The target is a YtxH domain-containing protein from Candidatus Magasanikbacteria.

Target sequence: MGKFNKGVVLGGVLGAALVWLNTTTKGKEYRSKLVDHAAEVYERVKQEVQESGAMEKMNRNKYVALVKKTVDKYAIENDMAQNVKNMLVRLLSSQWTTFKKEIKK

Starting antibody Fv, numbered sequentially along each chain: VH: EVQLQQSGPELVKPGASVKISCKASGYPFSSPLINWVKQSHGKSLEWIGDIDLDSGDTSYNQKFKARATLTVDKSSSTAYMELRSLTSEDSAVYYCVKAVEYSGGRNILRVWGTGTTVTVSS VL: DIVMTQSPASLAVSLGQRATISCRASKSLYDEGYNFLHWYQQKPGQPPKLLIYLASTLLSGVPVRFSGSGSGTDFTLNIHPVEEEDVATYYCQHSLELPVTFGSGTKLEIK

Predicted structure:
Amino acid sequence: MGKFNKGVVLGGVLGAALVWLNTTTKGKEYRSKLVDHAAEVYERVKQEVQESGAMEKMNRNKYVALVKKTVDKYAIENDMAQNVKNMLVRLLSSQWTTFKKEIKK
Amino acid sequence: EVQLQQSGPELVKPGASVKISCKASGYPFSSPLINWVKQSHGKSLEWIGDIDLDSGDTSYNQKFKARATLTVDKSSSTAYMELRSLTSEDSAVYYCVKAVEYSGGRNILRVWGTGTTVTVSS
Amino acid sequence: DIVMTQSPASLAVSLGQRATISCRASKSLYDEGYNFLHWYQQKPGQPPKLLIYLASTLLSGVPVRFSGSGSGTDFTLNIHPVEEEDVATYYCQHSLELPVTFGSGTKLEIK
């Protein structure tokens, strides 16, 4: 429950019209890898908040700012295109409610 | 796993042109930003310019702008650098480099190609 | 253009000791909360490899004996402890604005 929900992220990304991502072998591989990157970034954001002790001061704006910074560094490490960075930021920014629940334990 | 394969060494005469290829093999998330860097004997590194493999948009170092042309072939994911009116000072190793955009067009040179040695004989 | 001044041009260090390489920019590289200064390692016959980006962030997989520090115009690369595999030329490079420029390099040797 408190972990990054790959199923919710996949539903959000694919809810509209990306049939290729659901119906081809390469599309499914692309989708799986994208979700794995999103999960890794989410865990880095969580670890940063836990290590800094900022859990009680965390709000949506600070969370989104940290997501953006974390994605920027992650993209450098992984040679990522800008459009992939933007997608990761959107996906992870939408996870504030889940993140908030996880860090308040 | 991202690789930049460059064309082989070139031996050319002064006044000639050379065209170097850089084939990007990679996964679907890889950056399209290809930079070109000259390394002269004596270790100097100089940025020549960059090109986006997707859009074809270019930027040039003013020092090279009159003699350098960057192009792409989207179907083969190959970038090209042509350098014209060669002199002995153009004898160098030329690298293509994938860059990742960090902030507002500020790029970090992340993955370097194999290098292409150009020798301009007198 | 921003001038990048590296020192020393060459450096000989005993195994296990500290190597310190300086890089000075003709203009502050600080903007938007970051220093746009990067460090590369180039071994003989190989292309350069990114070691450190944004002054102090180690690229994943780079040994922790490498560290970067500094802000504004003055930056330092430290290697401690120096190992045999660290024999290379090291370059600083800024990405604040175009054209990006490099330092002249520092050759590290084991004495």

All the structures and binding outcomes here are computed predictions, not measurements.

The first mutant, changing heavy-chain glutamate 101 to leucine and light-chain tyrosine 34 to aspartate, is predicted to stick to the target better than the starting antibody. In CDR-H3, Leu101 keeps the backbone hydrogen bond to target Lys85 and adds packing against target Gln82, while light-chain position 34 loses a glancing contact with target Lys69. The added packing may explain the gain, though neither substitution is tested alone. Both enter the working design.

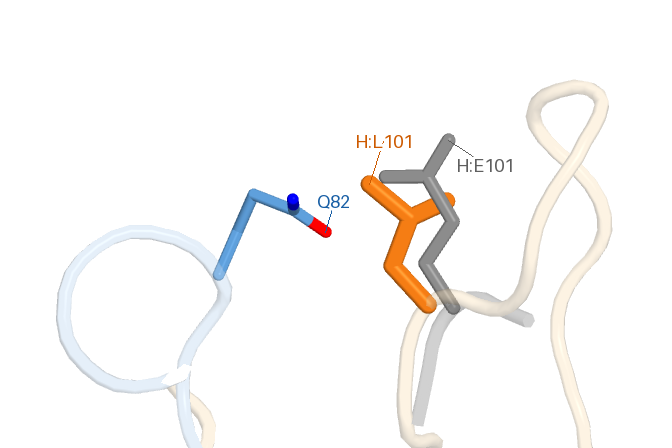
Heavy-chain glutamate 101 to leucine beside target Gln82, with the old side chain gray, the new one orange and the target blue. Each close-up shows one of several predicted models, with close polar atoms joined by dashes; only those that persist from model to model count as bonds in the text.

For heavy-chain tyrosine 27 to phenylalanine, heavy-chain leucine 101 to valine and light-chain leucine 59 to valine, the predicted change in binding is a decrease. Val101 preserves the leucine's contacts, but Phe27 loses faint contacts around target Asn78, and the shorter Val59 no longer reaches target Glu77. Those losses are the likelier cause, and the working design stands.

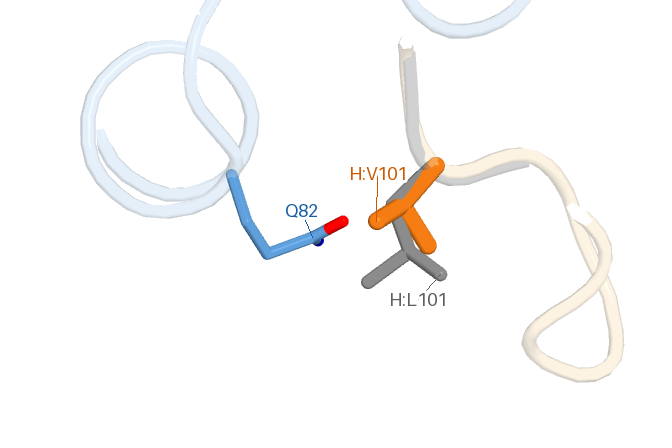
Heavy-chain leucine 101 to valine beside target Gln82.

Bearing heavy-chain valine 100 to leucine and light-chain serine 60 to histidine, the antibody is expected to bind far less strongly. Val100 normally rests against target Ala75, Ile76 and Asp79, and Ser60 makes a backbone hydrogen bond to target Glu77. The mutant cannot be placed reliably, so crowding by the larger side chains is only a guess. Neither is kept.

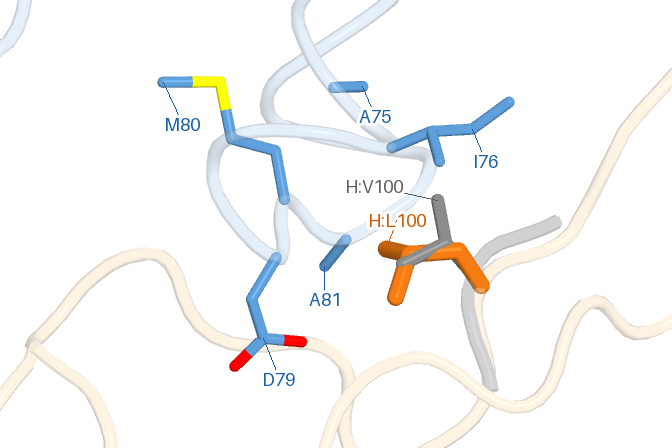
Heavy-chain valine 100 to leucine among target Ala75, Ile76 and Asp79.

A mutant changing heavy-chain tyrosine 27 to arginine, serine 31 to leucine and proline 32 to valine is predicted to stick far worse than the working design, and is dropped. In the unaltered CDR-H1, Ser31 bonds backbone to backbone with target Asp79, Pro32 lies against target Ala81, and Tyr27 only grazes the surface. No trustworthy complex emerges, perhaps because the loop loses the shape that aligns those backbones.

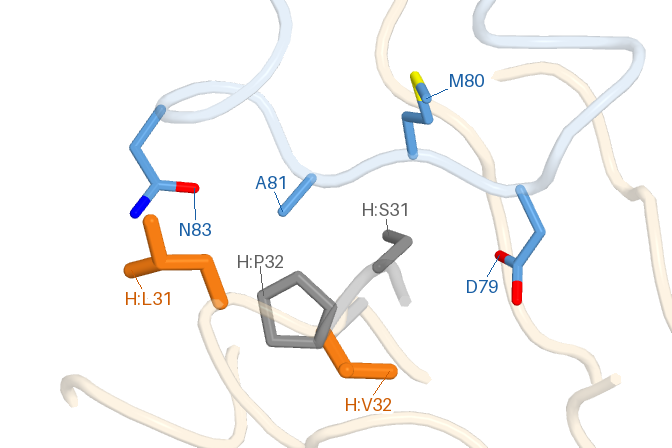
Heavy-chain serine 31 to leucine and proline 32 to valine, overlaid on the earlier pose near target Asp79 and Ala81.

With heavy-chain lysine 98 to tyrosine and light-chain serine 60 to asparagine, computed binding falls sharply. Lys98, at the base of CDR-H3, forms a salt bridge with target Asp79 that a neutral tyrosine cannot supply. That is a plausible cause, but the mutant's placement is uncertain and Ser60, which bonds to target Glu77, changes too. Both are discarded.

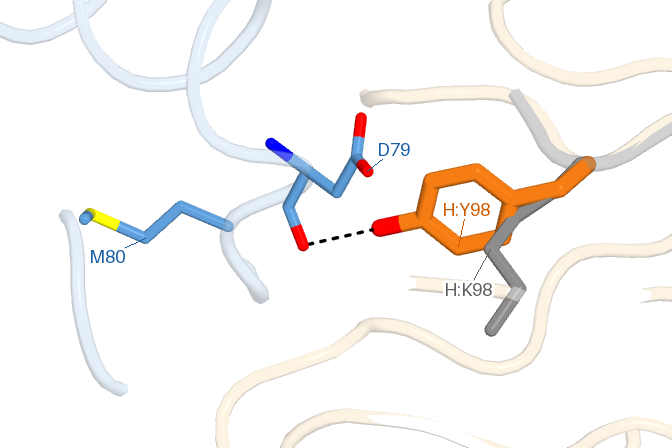
Heavy-chain lysine 98 to tyrosine near target Asp79 and Met80.

Carrying heavy-chain tyrosine 27 to alanine, heavy-chain arginine 110 to tyrosine and light-chain threonine 57 to isoleucine, the antibody is predicted to bind much more weakly. Arg110 in CDR-H3 hydrogen-bonds to the backbone of target Ile76 and Glu77 near a helix end, whereas the other two residues make only marginal contact. Losing the arginine is the natural suspect, though there is no dependable structure to check. The working design is unchanged.

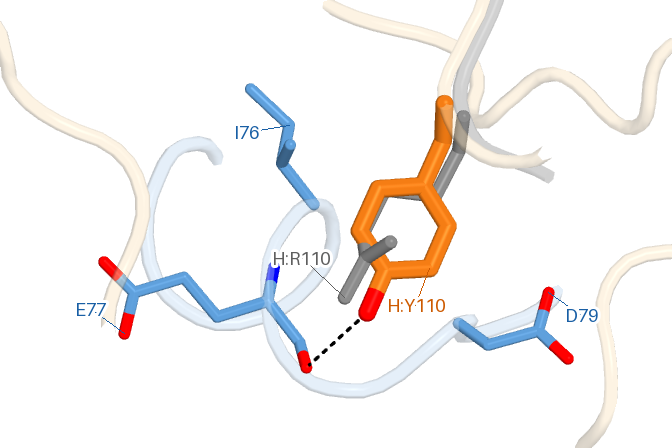
Heavy-chain arginine 110 to tyrosine near target Ile76, Glu77 and Asp79.

Pairing heavy-chain lysine 98 to tyrosine with light-chain glycine 33 to glutamate gives a mutant modelled to stick far worse, and it is set aside. Again the complex is poorly defined. Since Gly33 has no stable target contact to lose, the repeat strengthens the case for the salt bridge between heavy-chain Lys98 and target Asp79.

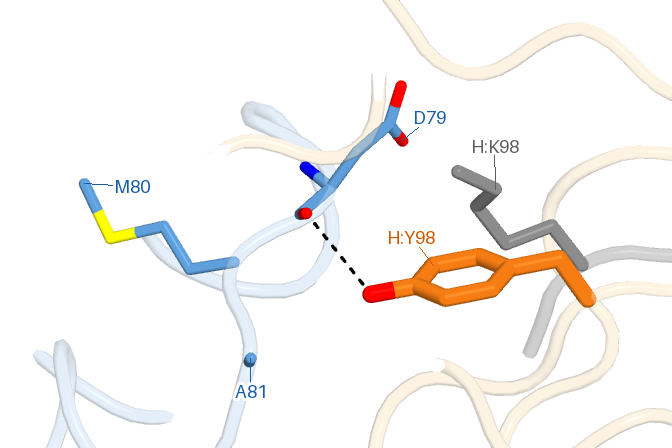
Heavy-chain lysine 98 to tyrosine near target Asp79, Met80 and Ala81.

For light-chain leucine 59 to phenylalanine alone, predicted binding increases. This CDR-L2 leucine touches only target Glu77, while the ring also reaches target Ile76, probably covering more nonpolar surface. Nearby, heavy-chain Val2 and Arg110 gain packing on target Asp79, although Arg110 gives up packing on target Ile76 and light-chain Tyr53 leaves target Lys73. Phe59 joins the working design.

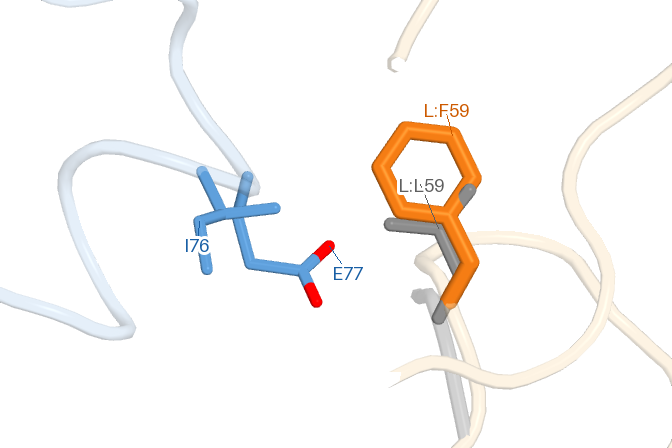
Light-chain leucine 59 to phenylalanine beside target Ile76 and Glu77.

Bearing heavy-chain arginine 110 to leucine with light-chain tyrosine 53 to isoleucine and threonine 57 to valine, the antibody is expected to bind far less strongly. Leu110 and the framework Ile53 both lie against target Ile76, but the arginine's hydrogen bonds to the target backbone and the tyrosine's to target Glu77 vanish. Nonpolar contact apparently cannot replace them, and none of these substitutions is retained.

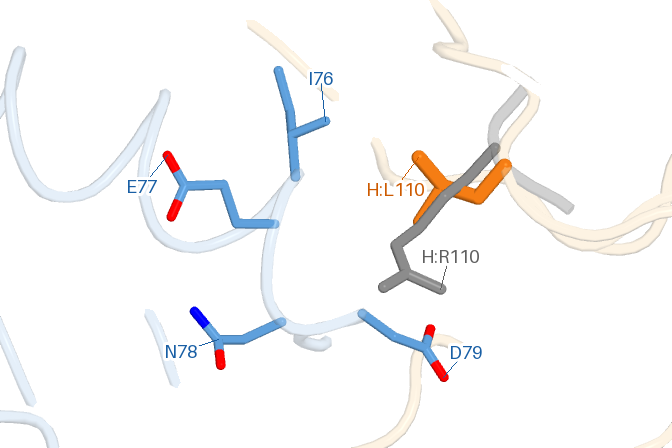
Heavy-chain arginine 110 to leucine beside target Ile76 through Asp79.

The mutant with heavy-chain proline 32 to leucine is predicted to stick less well than the working design. Although larger, leucine only brushes target Ala81, where proline sits snugly, and heavy-chain Val2 loses contact with target Asp79. Proline's rigid ring probably helps shape CDR-H1, and it stays.

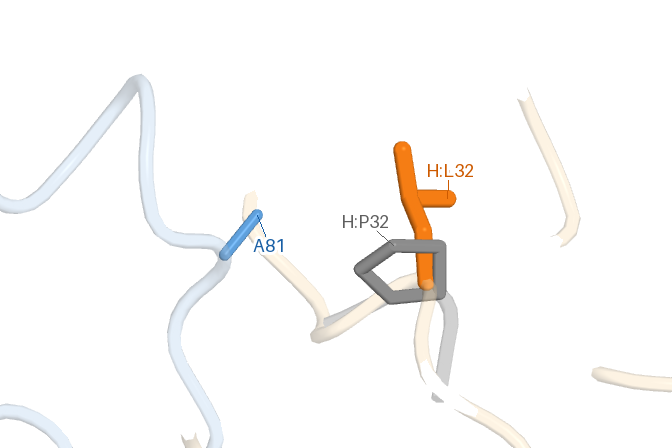
Heavy-chain proline 32 to leucine beside target Ala81.

For heavy-chain valine 100 to alanine with light-chain leucine 58 to isoleucine, computed binding decreases. Ala100 keeps target Ile76 but loses Ala75 and Asp79, and heavy-chain Phe29 trades target Lys33 and Leu34 for Trp20. Light-chain position 58 remains peripheral, so underfilling the valine's site seems the better explanation. The pair is dropped.

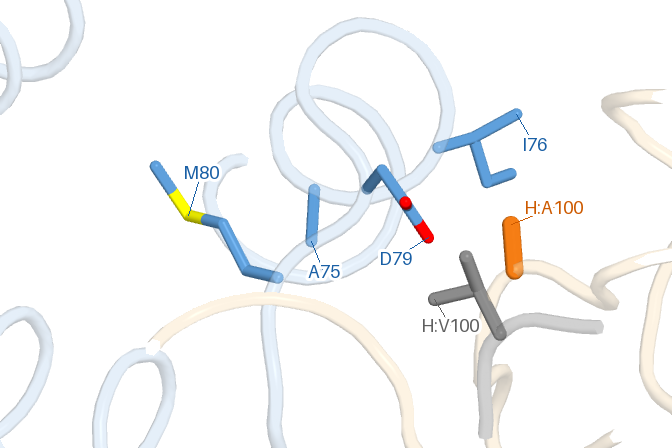
Heavy-chain valine 100 to alanine among target Ala75, Ile76 and Asp79.

Carrying heavy-chain proline 28 to isoleucine, heavy-chain serine 30 to aspartate and light-chain leucine 58 to tyrosine, the antibody is predicted to bind much more weakly. Ile28 still meets target Tyr30, and Tyr58 stays marginal. Asp30, however, replaces a hydrogen bond to target Asp79 with a nearby negative charge, and heavy-chain Ser31 also loses a bond to that aspartate. Repulsion is the likely problem, and the working design stands.

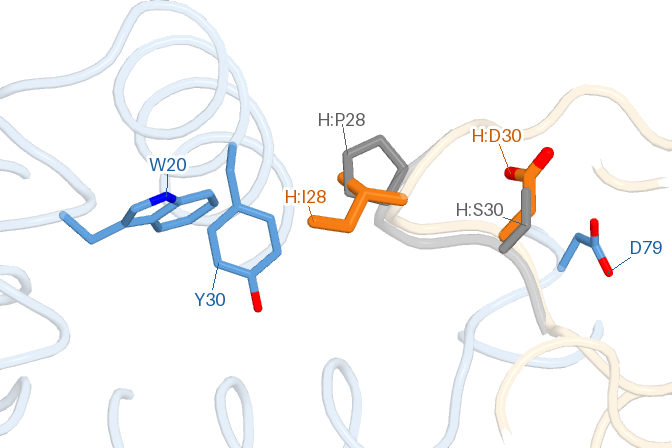
Heavy-chain serine 30 to aspartate and proline 28 to isoleucine, with target Trp20, Tyr30 and Asp79.

A mutant combining heavy-chain serine 103 to glycine with light-chain tyrosine 30 to serine and valine 100 to alanine is modelled to stick better than the working design. Ser103 hardly reaches target Asp72, whereas Gly103 makes a backbone hydrogen bond to it, perhaps because glycine lets CDR-H3 turn more freely. Neither light-chain position holds a target contact before or after, though indirect effects are possible. All three are carried forward.

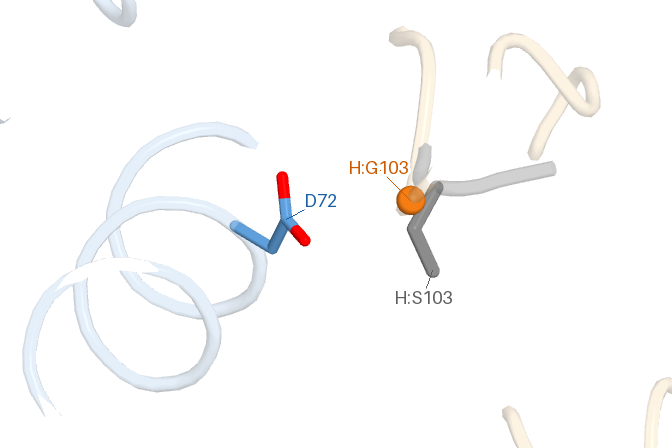
Heavy-chain serine 103 to glycine beside target Asp72.

With heavy-chain leucine 101 to glutamate and glycine 103 to arginine, predicted binding goes down. Position 101 keeps its backbone bond to target Lys85, but Arg103 loses the bond to target Asp72 and forms no salt bridge despite its complementary charge. Backbone geometry may matter more than charge here, although the returning glutamate could also contribute. Neither is adopted.

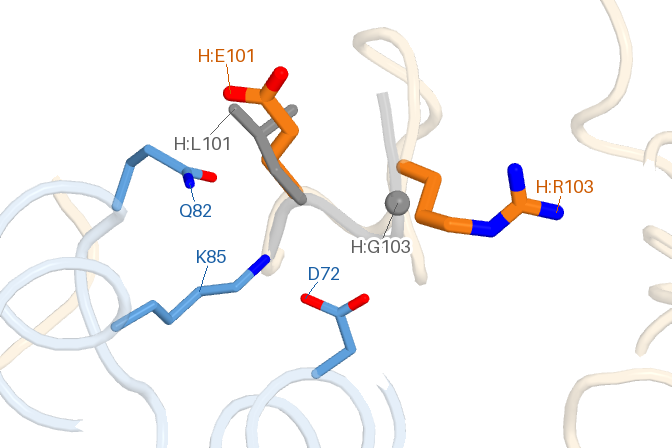
Heavy-chain leucine 101 to glutamate and glycine 103 to arginine, with target Asp72, Gln82 and Lys85.

Bearing heavy-chain serine 31 to leucine and isoleucine 108 to phenylalanine, the antibody is expected to bind far less strongly. In the working design, Ser31 holds target Asp79 through backbone hydrogen bonds and Ile108 leans on target Ile76. Extra bulk could disrupt either close approach, but the mutant's position is too uncertain to say which. Both are rejected.

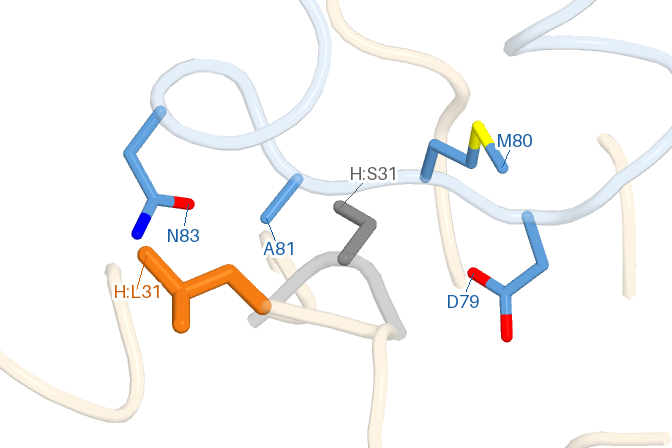
Heavy-chain serine 31 to leucine, overlaid on the earlier pose near target Asp79, Met80 and Ala81.

The mutant with heavy-chain phenylalanine 29 to tyrosine is predicted to stick worse than the working design. Phenylalanine nestles among target Tyr30, Lys33, Leu34, His37 and Val84. Tyrosine keeps the backbone bond to target Ala81 but exchanges target Lys33, Leu34 and His37 for Trp20 and Leu21, while heavy-chain Tyr27 and Pro28 lose contacts. The pocket seems to accommodate the hydroxyl poorly, so Phe29 stays.

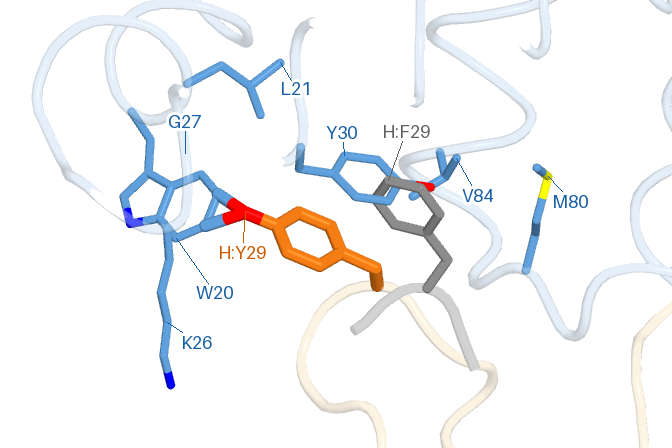
Heavy-chain phenylalanine 29 to tyrosine among target Trp20, Leu21, Tyr30 and Val84.

For heavy-chain phenylalanine 29 to valine, serine 31 to glycine and arginine 110 to asparagine, the computed result is a large loss of binding. Together these remove the pocket-filling ring, may loosen the backbone facing target Asp79, and shorten the side chain bonding to target Ile76 and Glu77. With no credible arrangement of the complex, their effects cannot be separated. None is kept.

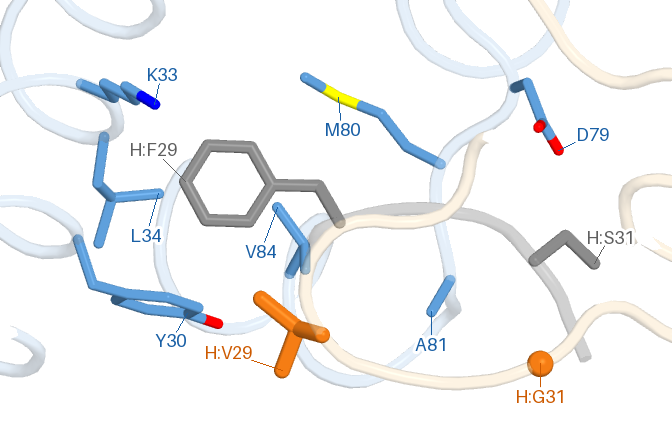
Heavy-chain phenylalanine 29 to valine and serine 31 to glycine, overlaid on the earlier pose near target Tyr30, Leu34, Asp79 and Val84.

Carrying heavy-chain tyrosine 102 to arginine and light-chain leucine 54 to valine, the antibody is predicted to bind less strongly. Arg102 gains a salt bridge to target Asp72 but gives up the tyrosine's packing on target Ile76. On the light chain, position 54 loses a faint contact with target Lys73, and Thr57 its hydrogen bond there. The new charge pair apparently does not repay these losses, and the mutant is dropped.

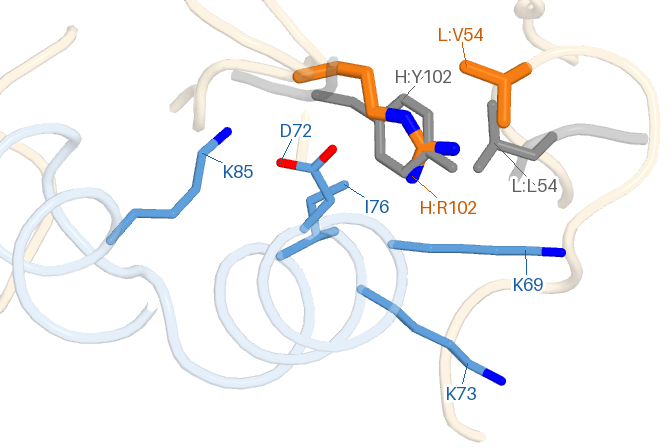
Heavy-chain tyrosine 102 to arginine and light-chain leucine 54 to valine, near target Asp72, Lys73 and Ile76.

The best design, predicted to bind far better than the start, carries heavy-chain Leu101 and Gly103 with light-chain Ser30, Asp34, Phe59 and Ala100. Its interface is modelled with confidence, and light-chain Asp34 now forms a salt bridge with target Lys69 that is absent when the substitution first appears.

Final sequence: VH: EVQLQQSGPELVKPGASVKISCKASGYPFSSPLINWVKQSHGKSLEWIGDIDLDSGDTSYNQKFKARATLTVDKSSSTAYMELRSLTSEDSAVYYCVKAVLYGGGRNILRVWGTGTTVTVSS VL: DIVMTQSPASLAVSLGQRATISCRASKSLSDEGDNFLHWYQQKPGQPPKLLIYLASTLFSGVPVRFSGSGSGTDFTLNIHPVEEEDVATYYCQHSLELPATFGSGTKLEIK

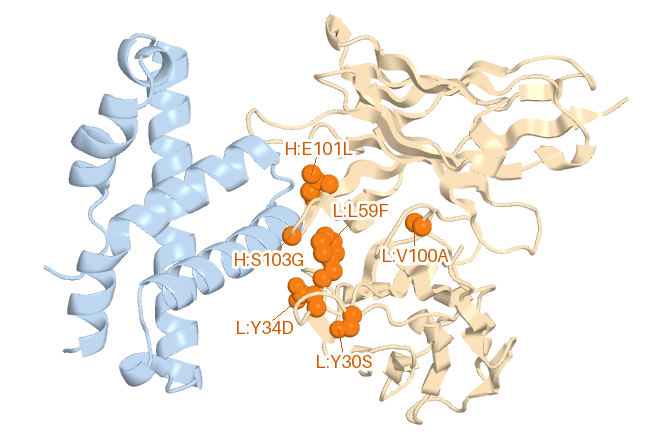
The final complex, with the target pale blue, the antibody pale orange and side chains that differ from the start as orange spheres.

The predictions favor a binder that surrounds target Asp79 with positive charge and hydrogen-bond donors. On the heavy chain, that means Lys98 for the salt bridge, small serines at 30 and 31 with Pro32 alongside, and Arg110 bonding to the adjacent helix end. They also favor closely fitted nonpolar contact. Heavy-chain Phe29 fills the pocket by target Leu34 and Val84, while heavy-chain Val100, Tyr102 and Ile108 join light-chain Tyr53 and Phe59 around target Ile76. Heavy-chain Leu101 and Gly103 supply backbone bonds to target Lys85 and Asp72, though among the retained substitutions only light-chain Phe59 is shown to help on its own.

The predictions disfavor a hydroxyl on heavy-chain Phe29 and a leucine in place of heavy-chain Pro32. Less directly, since the evidence comes from combined substitutions, they argue against negative charge beside target Asp79, resizing heavy-chain Val100, adding bulk at heavy-chain Ser31, and trading away the polar contacts of heavy-chain Lys98 or Arg110.